Client: The target is the IS66 family insertion sequence element accessory protein TnpB.

Target sequence: MIRVDSIWLATEPMDMRAGTETALARVVAVFGAANPHCAYLFANRRANRMKVLVHDGVGIWLAARRLNQGRFFWPGVRHGSEVELDAEQLQALVLGLPWQRVGAGGIISVL

Starting binder: NLPANEFEIDIVPKGNRLYVISELVHGKFKGDRGKNFLVSLLDIAFVSYRLIELRRVSDRELSFVFELKQ

The predicted pose of the binder on its target:
């Protein structure tokens, strides 16, 4: 069983052909380290594919997810290089839904 | 280094359920480590859902059904 204490999103695109070593190097470049019990999220420029890198305390796992239509609601670089998510925000993001107005860490706004 | 530690995940929402297919990019499932990782990851990613069905489709593919809690 894995434990994830923090969920971090990189705003700059990553090439979705990246394997585990390349993705790990990108995590270190963006976040300074690949910390245990953290999940790190990347998307391609089109935001129709994403990858999650998870450090489970022992090793590194990589999971890829794509959308058949549309794109993930990925924040642009104007939001900084990194954004932290909570669990409800992660769920909405992965399902291709708006997420920035979800969860305990944000202010919920009605548009 | 862990061999066969990359997965492709496809998610099809239907009503109050998520139908999820996960496939190893390389290699085959060996023991329970890959399955246990996927169950844990998907439970985290689908915080509003609970796992109601897990099926081994092949030596490289698992199928999950998640159902909205309540």
């Amino acid at each position: 069983m894995i434990r994830v204490d923090s969920i971090w999103l990189a705003t700059e695109p990553m090439d979705m052909r990246a394997g585990t070593e390349t993705a790990l190097a990108r995590v270190v470049a963006v976040f300074g380290a690949a910390n245990p019990h953290c999940a790190y999220l990347f998307a391609n420029r089109r935001a129709n594919r994403m990858k999650v890198l998870v450090h489970d305390g022992v090793g590194i796992w990589l999971a890829a997810r794509r959308l058949n239509q549309g794109r993930f609601f990925w924040p642009g670089v104007r939001h900084g290089s990194e954004v932290e998510l909570d669990a409800e925000q992660l769920q909405a993001l992965v399902l291709g839904l708006p997420w920035q107005r979800v969860g305990a860490g944000g202010i919920i706004s009605v548009l | 280094n862990l061999p066969a530690n990359e997965f492709e995940i496809d998610i099809v929402p239907k009503g109050n359920r998520l139908y999820v297919i996960s496939e190893l990019v390389h290699g085959k499932f060996k023991g329970d480590r890959g399955k246990n990782f996927l169950v844990s990851l998907l439970d985290i990613a689908f915080v509003s859902y609970r796992l109601i069905e897990l099926r081994r489709v092949s030596d490289r593919e698992l199928s999950f059904v998640f159902e909205l809690k309540q």

Consultant: Every structure and binding outcome here comes from computation rather than experiment.

Client: The first trial is L2P, at a binder loop residue with no stable target contact. Is it predicted to bind better?

Consultant: Yes, better, and it becomes the current lead. Pro2 makes no stable contact either, so contacts here don't explain the gain. Proline may stiffen the chain's end.

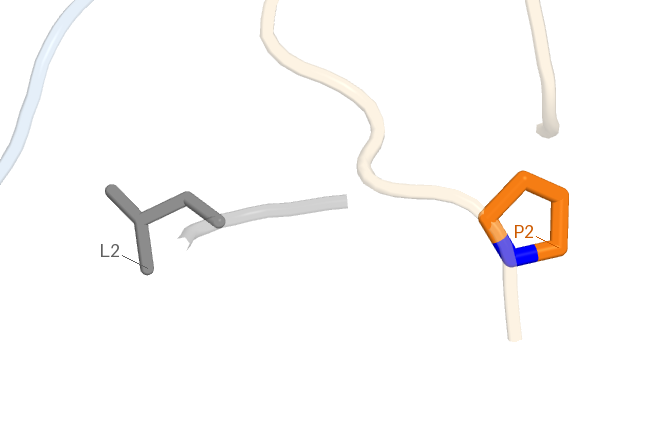
L2P, with the old binder overlaid on the new pose and no target residue near enough to draw; close-ups show old side chains gray, new ones orange and target residues blue. Here and below, any dashes link polar atoms that lie close in one sampled model; some don't hold up in repeat predictions, and the text doesn't count them.

Client: Binder Ala45, in the first helix, grazes target Leu90 and Gln91. Is A45E deleterious to predicted binding?

Consultant: Yes, deleterious. Glu45 forms a salt bridge with target Arg65 and packs against Leu90 and Val94, but binder Ile11 loses Arg65. A carboxylate probably suits this largely nonpolar patch poorly.

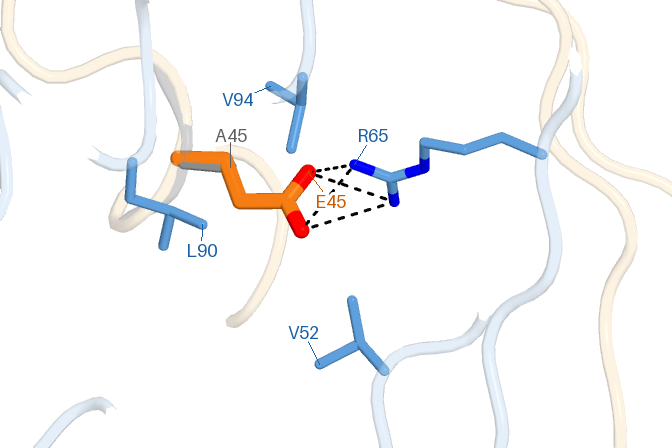
A45E with target Val52, Arg65, Leu90 and Val94.

Client: In the following loop, Phe46 brushes target Gln91, Val94 and Leu95. Val47 rests on target Ala87, Glu88 and Gln91, its backbone hydrogen-bonding to Gln91. Characterise the predicted outcome of F46Y with V47I.

Consultant: Severely impaired binding, with no reliable pose. The loop may have little room for extra bulk, but neither substitution can be singled out.

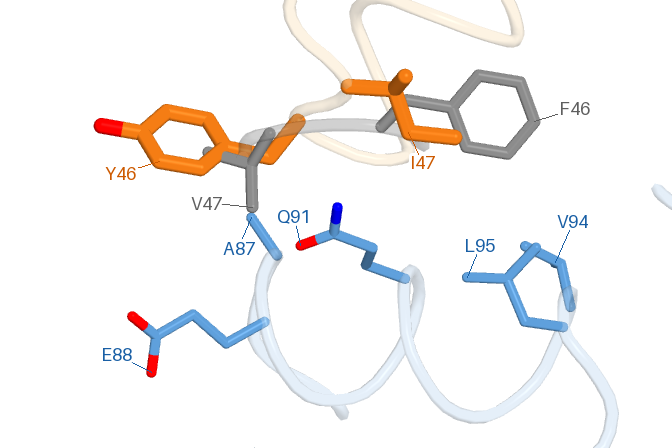
F46Y and V47I with target Ala87, Glu88, Gln91, Val94 and Leu95.

Client: On the binder's first strand, Glu6 hydrogen-bonds to target Thr20 and touches Leu62, while Ile9 pairs backbones with target Ala64. Is E6I with I9V a gain or a loss?

Consultant: Seemingly a large loss in predicted binding. The Leu62 contact and backbone pairing survive, but Ile6 has no polar group for Thr20, which may contribute.

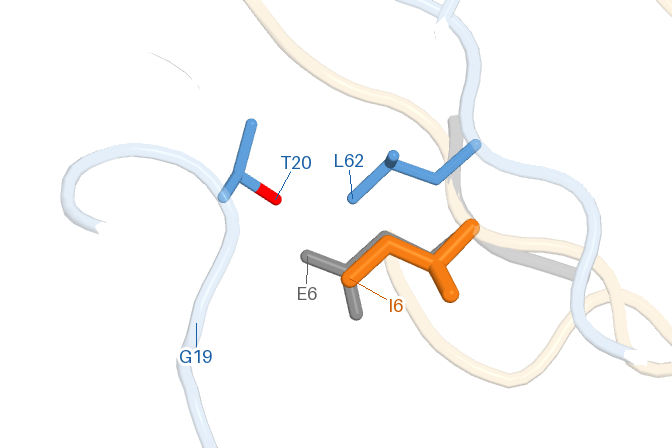
E6I with target Gly19, Thr20 and Leu62.

Client: Binder Asn5 hydrogen-bonds to target Thr20 and the Ile60 backbone, lies against Trp61 and pairs backbones with Leu62. Binder Glu8 forms a salt bridge with target Arg49. Would N5F with E8L improve the binder?

Consultant: Probably not; predicted binding is far worse, and no dependable pose emerges. Both substitutions remove polar partners for the target, so either could matter.

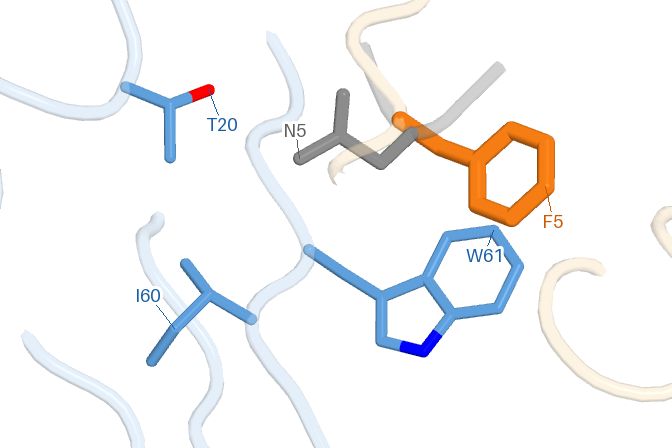
N5F with target Thr20, Ile60 and Trp61.

Client: Is E8I with A45L better, worse or the same as the current lead? It replaces that Arg49 partner and the alanine near target Leu90.

Consultant: Much worse in the predictions, leaving the pose uncertain. Lost charge pairing and crowding near target Leu90 are both plausible.

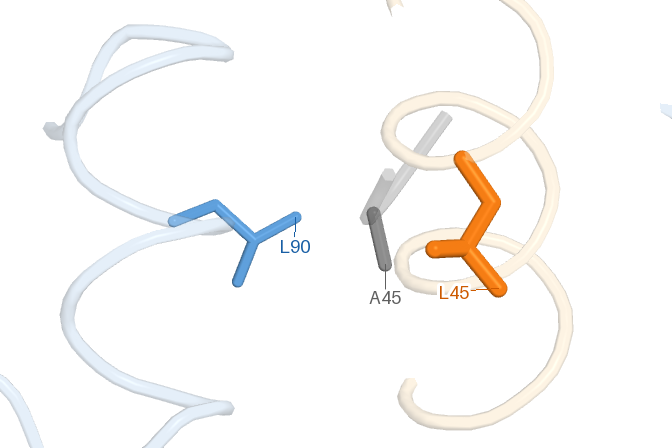
A45L, overlaid on the current lead's pose, with target Leu90.

Client: Is binding predicted to improve with E6S and A45L, changing the residues beside target Thr20 and Leu90?

Consultant: No, it is worse. Leu45 packs against target Leu90. Ser6 keeps a hydrogen bond to Thr20 but loses its backbone and Leu62, perhaps for lack of reach.

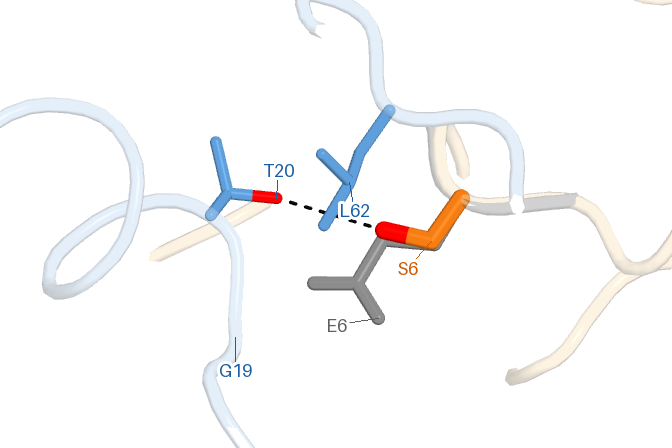
E6S with target Gly19, Thr20 and Leu62.

Client: Arg33, in the binder's helix, leans on target Trp61. Is R33V deleterious together with A45K, near target Leu90?

Consultant: Yes, strongly so in the predictions, with no trustworthy pose. Valine may fall short of Trp61, or lysine may fit poorly by Leu90.

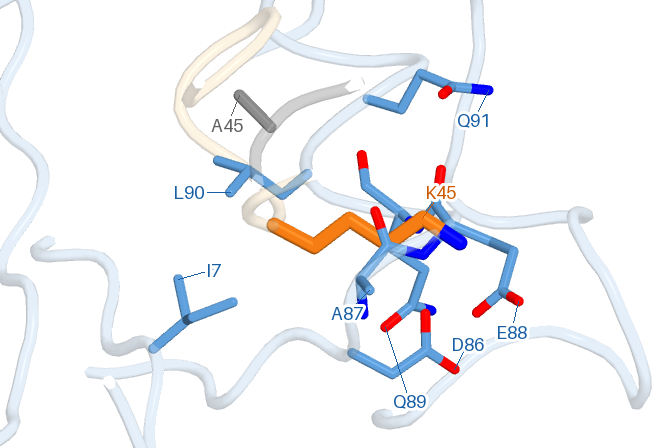
A45K, overlaid on the current lead's pose, with target Ile7 and Asp86 through Gln91.

Client: Binder Phe7 packs against target Trp61 and Ala63 and pairs backbones with Leu62 and Ala64. Phe46 skims target Gln91, Val94 and Leu95. Characterise F7K with F46N.

Consultant: Greatly impaired predicted binding, without a credible pose. Both exchange aromatic rings for polar groups, which likely suit these hydrophobic surfaces badly.

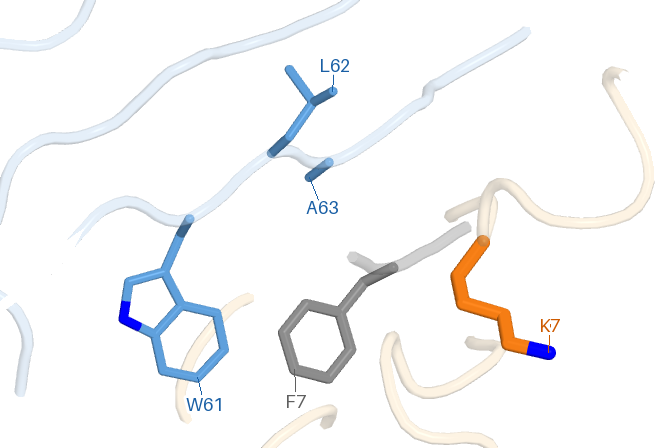
F7K with target Trp61, Leu62 and Ala63.

Client: Ile11, on the binder's first strand, touches target Arg65, and Arg33 touches target Trp61. Is I11F with R33Y a gain or a loss?

Consultant: Seemingly a loss, by prediction. Both contacts persist, Phe11 also reaches target Val94 and Leu95, and binder Asp10 gains a salt bridge with Arg65. The contacts don't explain the decline.

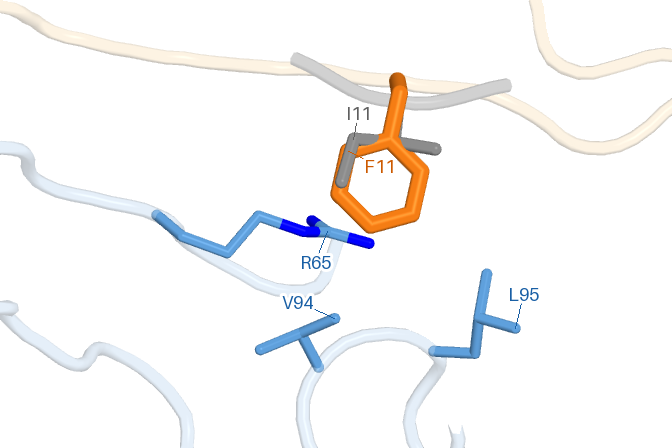
I11F with target Arg65, Val94 and Leu95.

Client: In the binder's helix, Phe37 sits against target Ile2, Val54 and Trp61; in its loop, Ser48 hydrogen-bonds to target Gln91. Would F37W with S48T help?

Consultant: Probably not; modelled binding looks worse. Those contacts remain and Thr48 adds packing on Gln91, but binder Asn5 loses its bond to target Ile60. The added bulk may shift the fit.

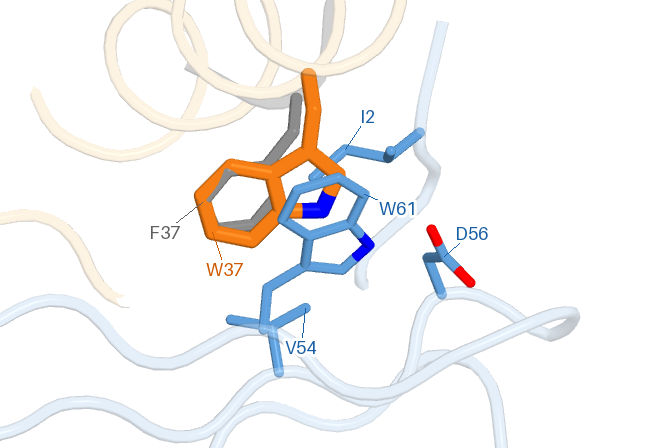
F37W with target Ile2, Val54, Asp56 and Trp61.

Client: How does E6L with I11V compare with the current lead, where these residues meet target Thr20, Leu62 and Arg65?

Consultant: Predicted binding is worse. Val11 still touches target Arg65, and Leu6 packs against Leu62 and Ala63. As with isoleucine, the Thr20 hydrogen bonds vanish, suggesting that extra packing is poor compensation.

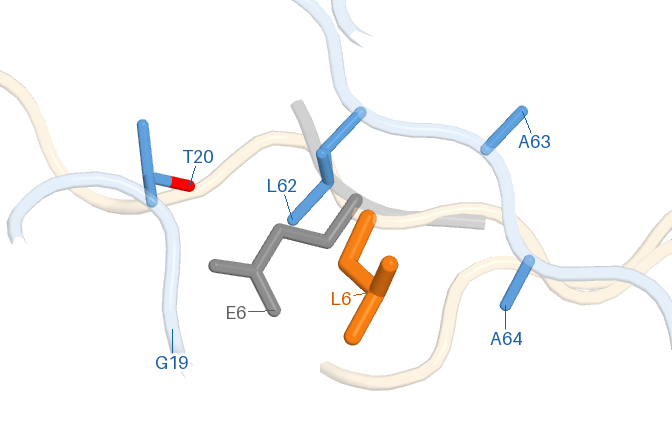
E6L with target Gly19, Thr20, Leu62, Ala63 and Ala64.

Client: Does the binder do better with N5F and F37Y? Asn5 bonds to target Thr20 and Ile60, and Phe37 covers target Ile2, Val54 and Trp61.

Consultant: No, it is predicted to bind far worse. Phe5 pairs backbones with target Ile60 and Leu62 but loses Thr20. Tyr37 loses Val54, perhaps because its hydroxyl disfavors that nonpolar site. Their shares can't be separated.

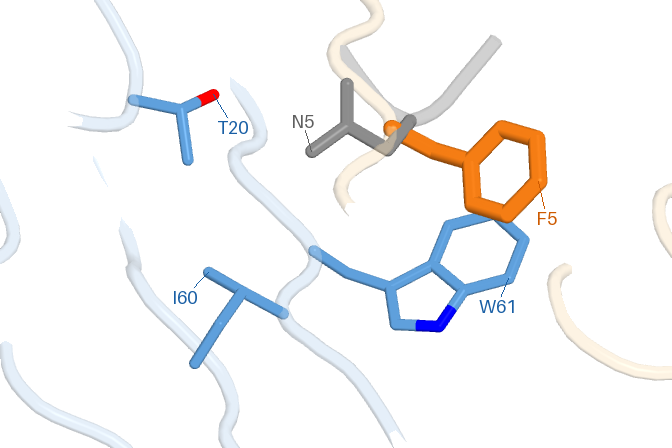
N5F with target Thr20, Ile60 and Trp61.

Client: Val20, on the binder's second strand, has no lasting target contact. Val47 touches target Ala87, Glu88 and Gln91, with a backbone bond to Gln91. Is V20I with V47P deleterious?

Consultant: No, it is predicted to be advantageous, and joins L2P in the current lead. Pro47 keeps the packing without the hydrogen bond, and binder Phe46 settles onto target Gln91, Val94 and Leu95. Proline may shape the loop, though Ile20, still without target contacts, could help internally.

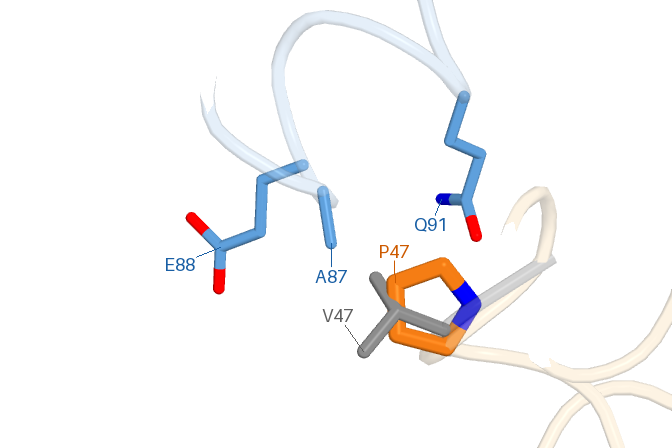
V47P with target Ala87, Glu88 and Gln91.

Client: Binder Glu8 now only grazes target Ala64 and Arg66, while Ala45 packs against target Leu90. Characterise E8I with A45S.

Consultant: Sharply impaired predicted binding. Ile8 scarcely meets target Ala64, Ser45 only brushes Ala87, Leu90 and Gln91, and binder Asn5 and Glu6 lose Thr20. Position 45 may need to be nonpolar as well as small, though E8I clouds that inference.

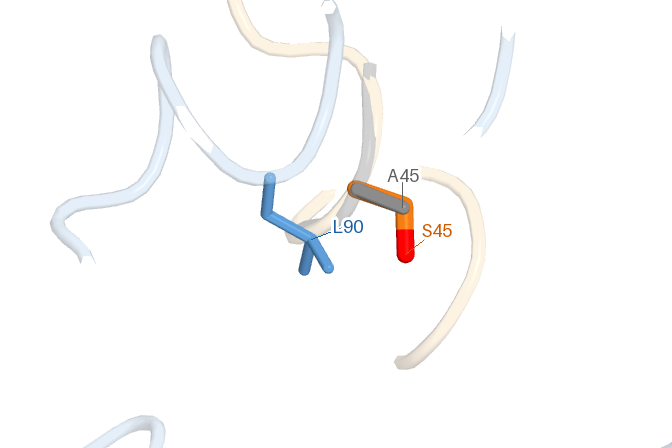
A45S with target Leu90.

Client: Is N5D alone a gain or a loss? Asn5 still hydrogen-bonds to target Thr20 and the Ile60 backbone.

Consultant: Seemingly a loss in predicted binding. Asp5 keeps target Trp61 and Leu62 but loses both of those bonds, and binder Glu6 also releases Thr20. Asparagine's amide can donate hydrogen bonds whereas aspartate's carboxylate cannot, which likely matters here.

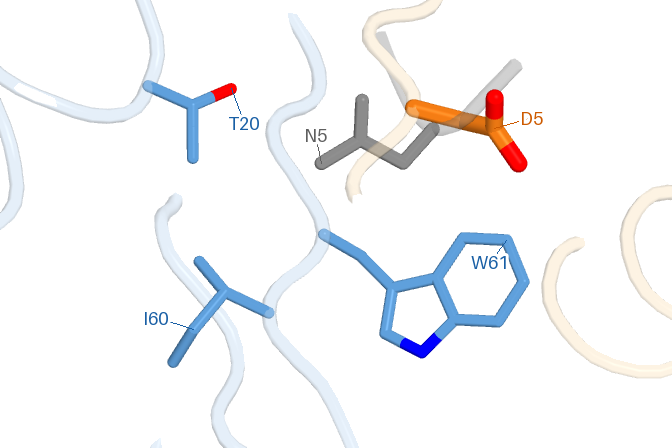
N5D with target Thr20, Ile60 and Trp61.

Client: Binder Asp10 lightly touches target Asn68, and Ile11 rests on target Arg65. Would D10K with I11Y make a better binder?

Consultant: Probably not; the prediction looks far worse. Tyr11 hydrogen-bonds to target Arg65 and the Val94 backbone and packs against both, plus Leu95. However, binder Pro47 loses target Glu88, and Lys10 sits near Arg65, where like charges may repel.

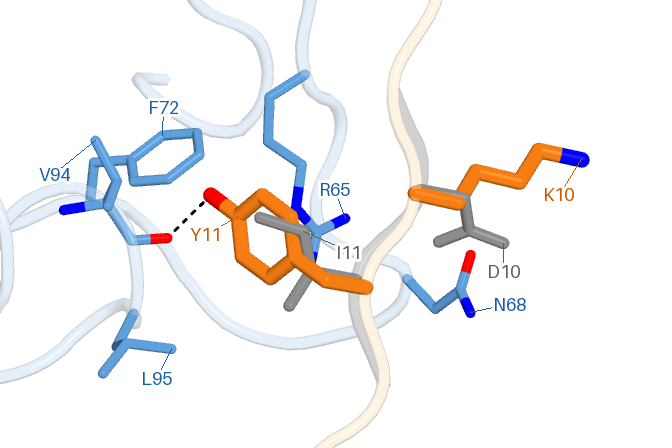
D10K and I11Y with target Arg65, Asn68, Phe72, Val94 and Leu95.

Client: In the binder's helix, Gly34 skims target Trp61, and Leu41 skims target Val52, Val54 and Ala63. Is G34D with L41I better, worse or the same?

Consultant: Worse, as modelled. Asp34 hardly touches Trp61 and Ile41 packs against Val54, but binder Glu6 loses target Thr20 and Phe7 loses Ala63. Changes in the helix may displace the binder's strand.

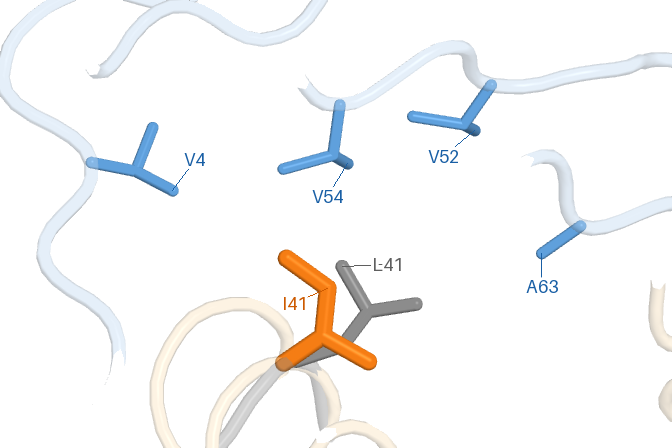
L41I with target Val4, Val52, Val54 and Ala63.

Client: Binder Ile9 packs against target Ala63 and pairs backbones with Ala64; Pro47 lies on target Ala87, Glu88 and Gln91. Is binding predicted to improve with I9M and P47Y?

Consultant: No, it is worse. Met9 keeps the pairing but loses Ala63. Tyr47 keeps its packing and restores the backbone bond to Gln91, yet binder Phe46 loses Gln91. Side-chain fit may outweigh that bond.

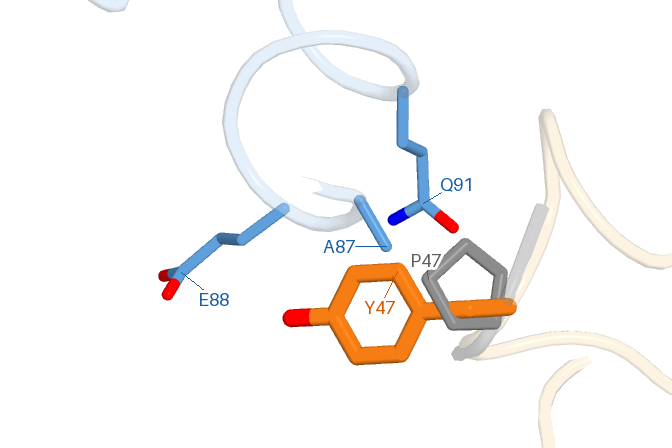
P47Y with target Ala87, Glu88 and Gln91.

Client: Which design is best overall?

Consultant: The one carrying L2P, V20I and V47P, which has a confidently modelled interface and is predicted to bind far better than the start.

Final binder: NPPANEFEIDIVPKGNRLYIISELVHGKFKGDRGKNFLVSLLDIAFPSYRLIELRRVSDRELSFVFELKQ

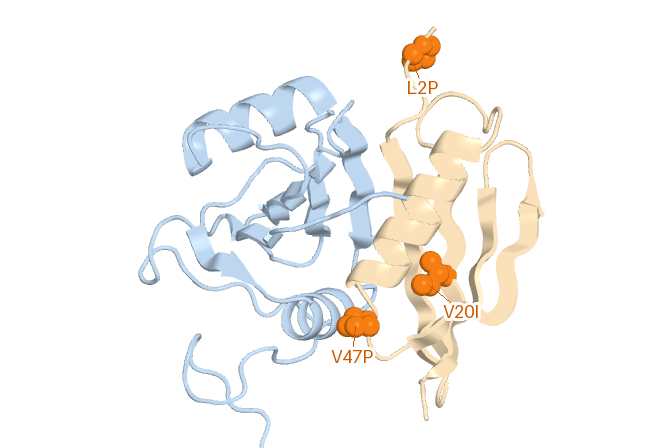
The whole final complex, with the target pale blue, the binder pale orange and side chains that differ from the start as orange spheres.

Client: What does this target want from a binder?

Consultant: The predictions favor a binder strand that pairs backbones with target Leu62 and Ala64 through Asn5, Phe7 and Ile9. They favor an amide at binder position 5 and glutamate at 6 for hydrogen bonds to target Thr20, with hydrophobic Phe7 and Ile9 over target Ala63 and Ile11 against Arg65.

In the binder's helix, they favor Phe37 against target Ile2, Val54 and Trp61, and small, nonpolar Ala45 by target Leu90. In the loop, Phe46, Pro47 and Ser48 gather around target Gln91, with the aromatic ring also covering Val94 and Leu95.

They disfavor aspartate at binder position 5 and glutamate at 45. Less certainly, since these came in paired substitutions, they disfavor nonpolar residues at 5, 6 and 8, and larger rings at 11 and 37. Added contacts alone are a poor guide to predicted binding.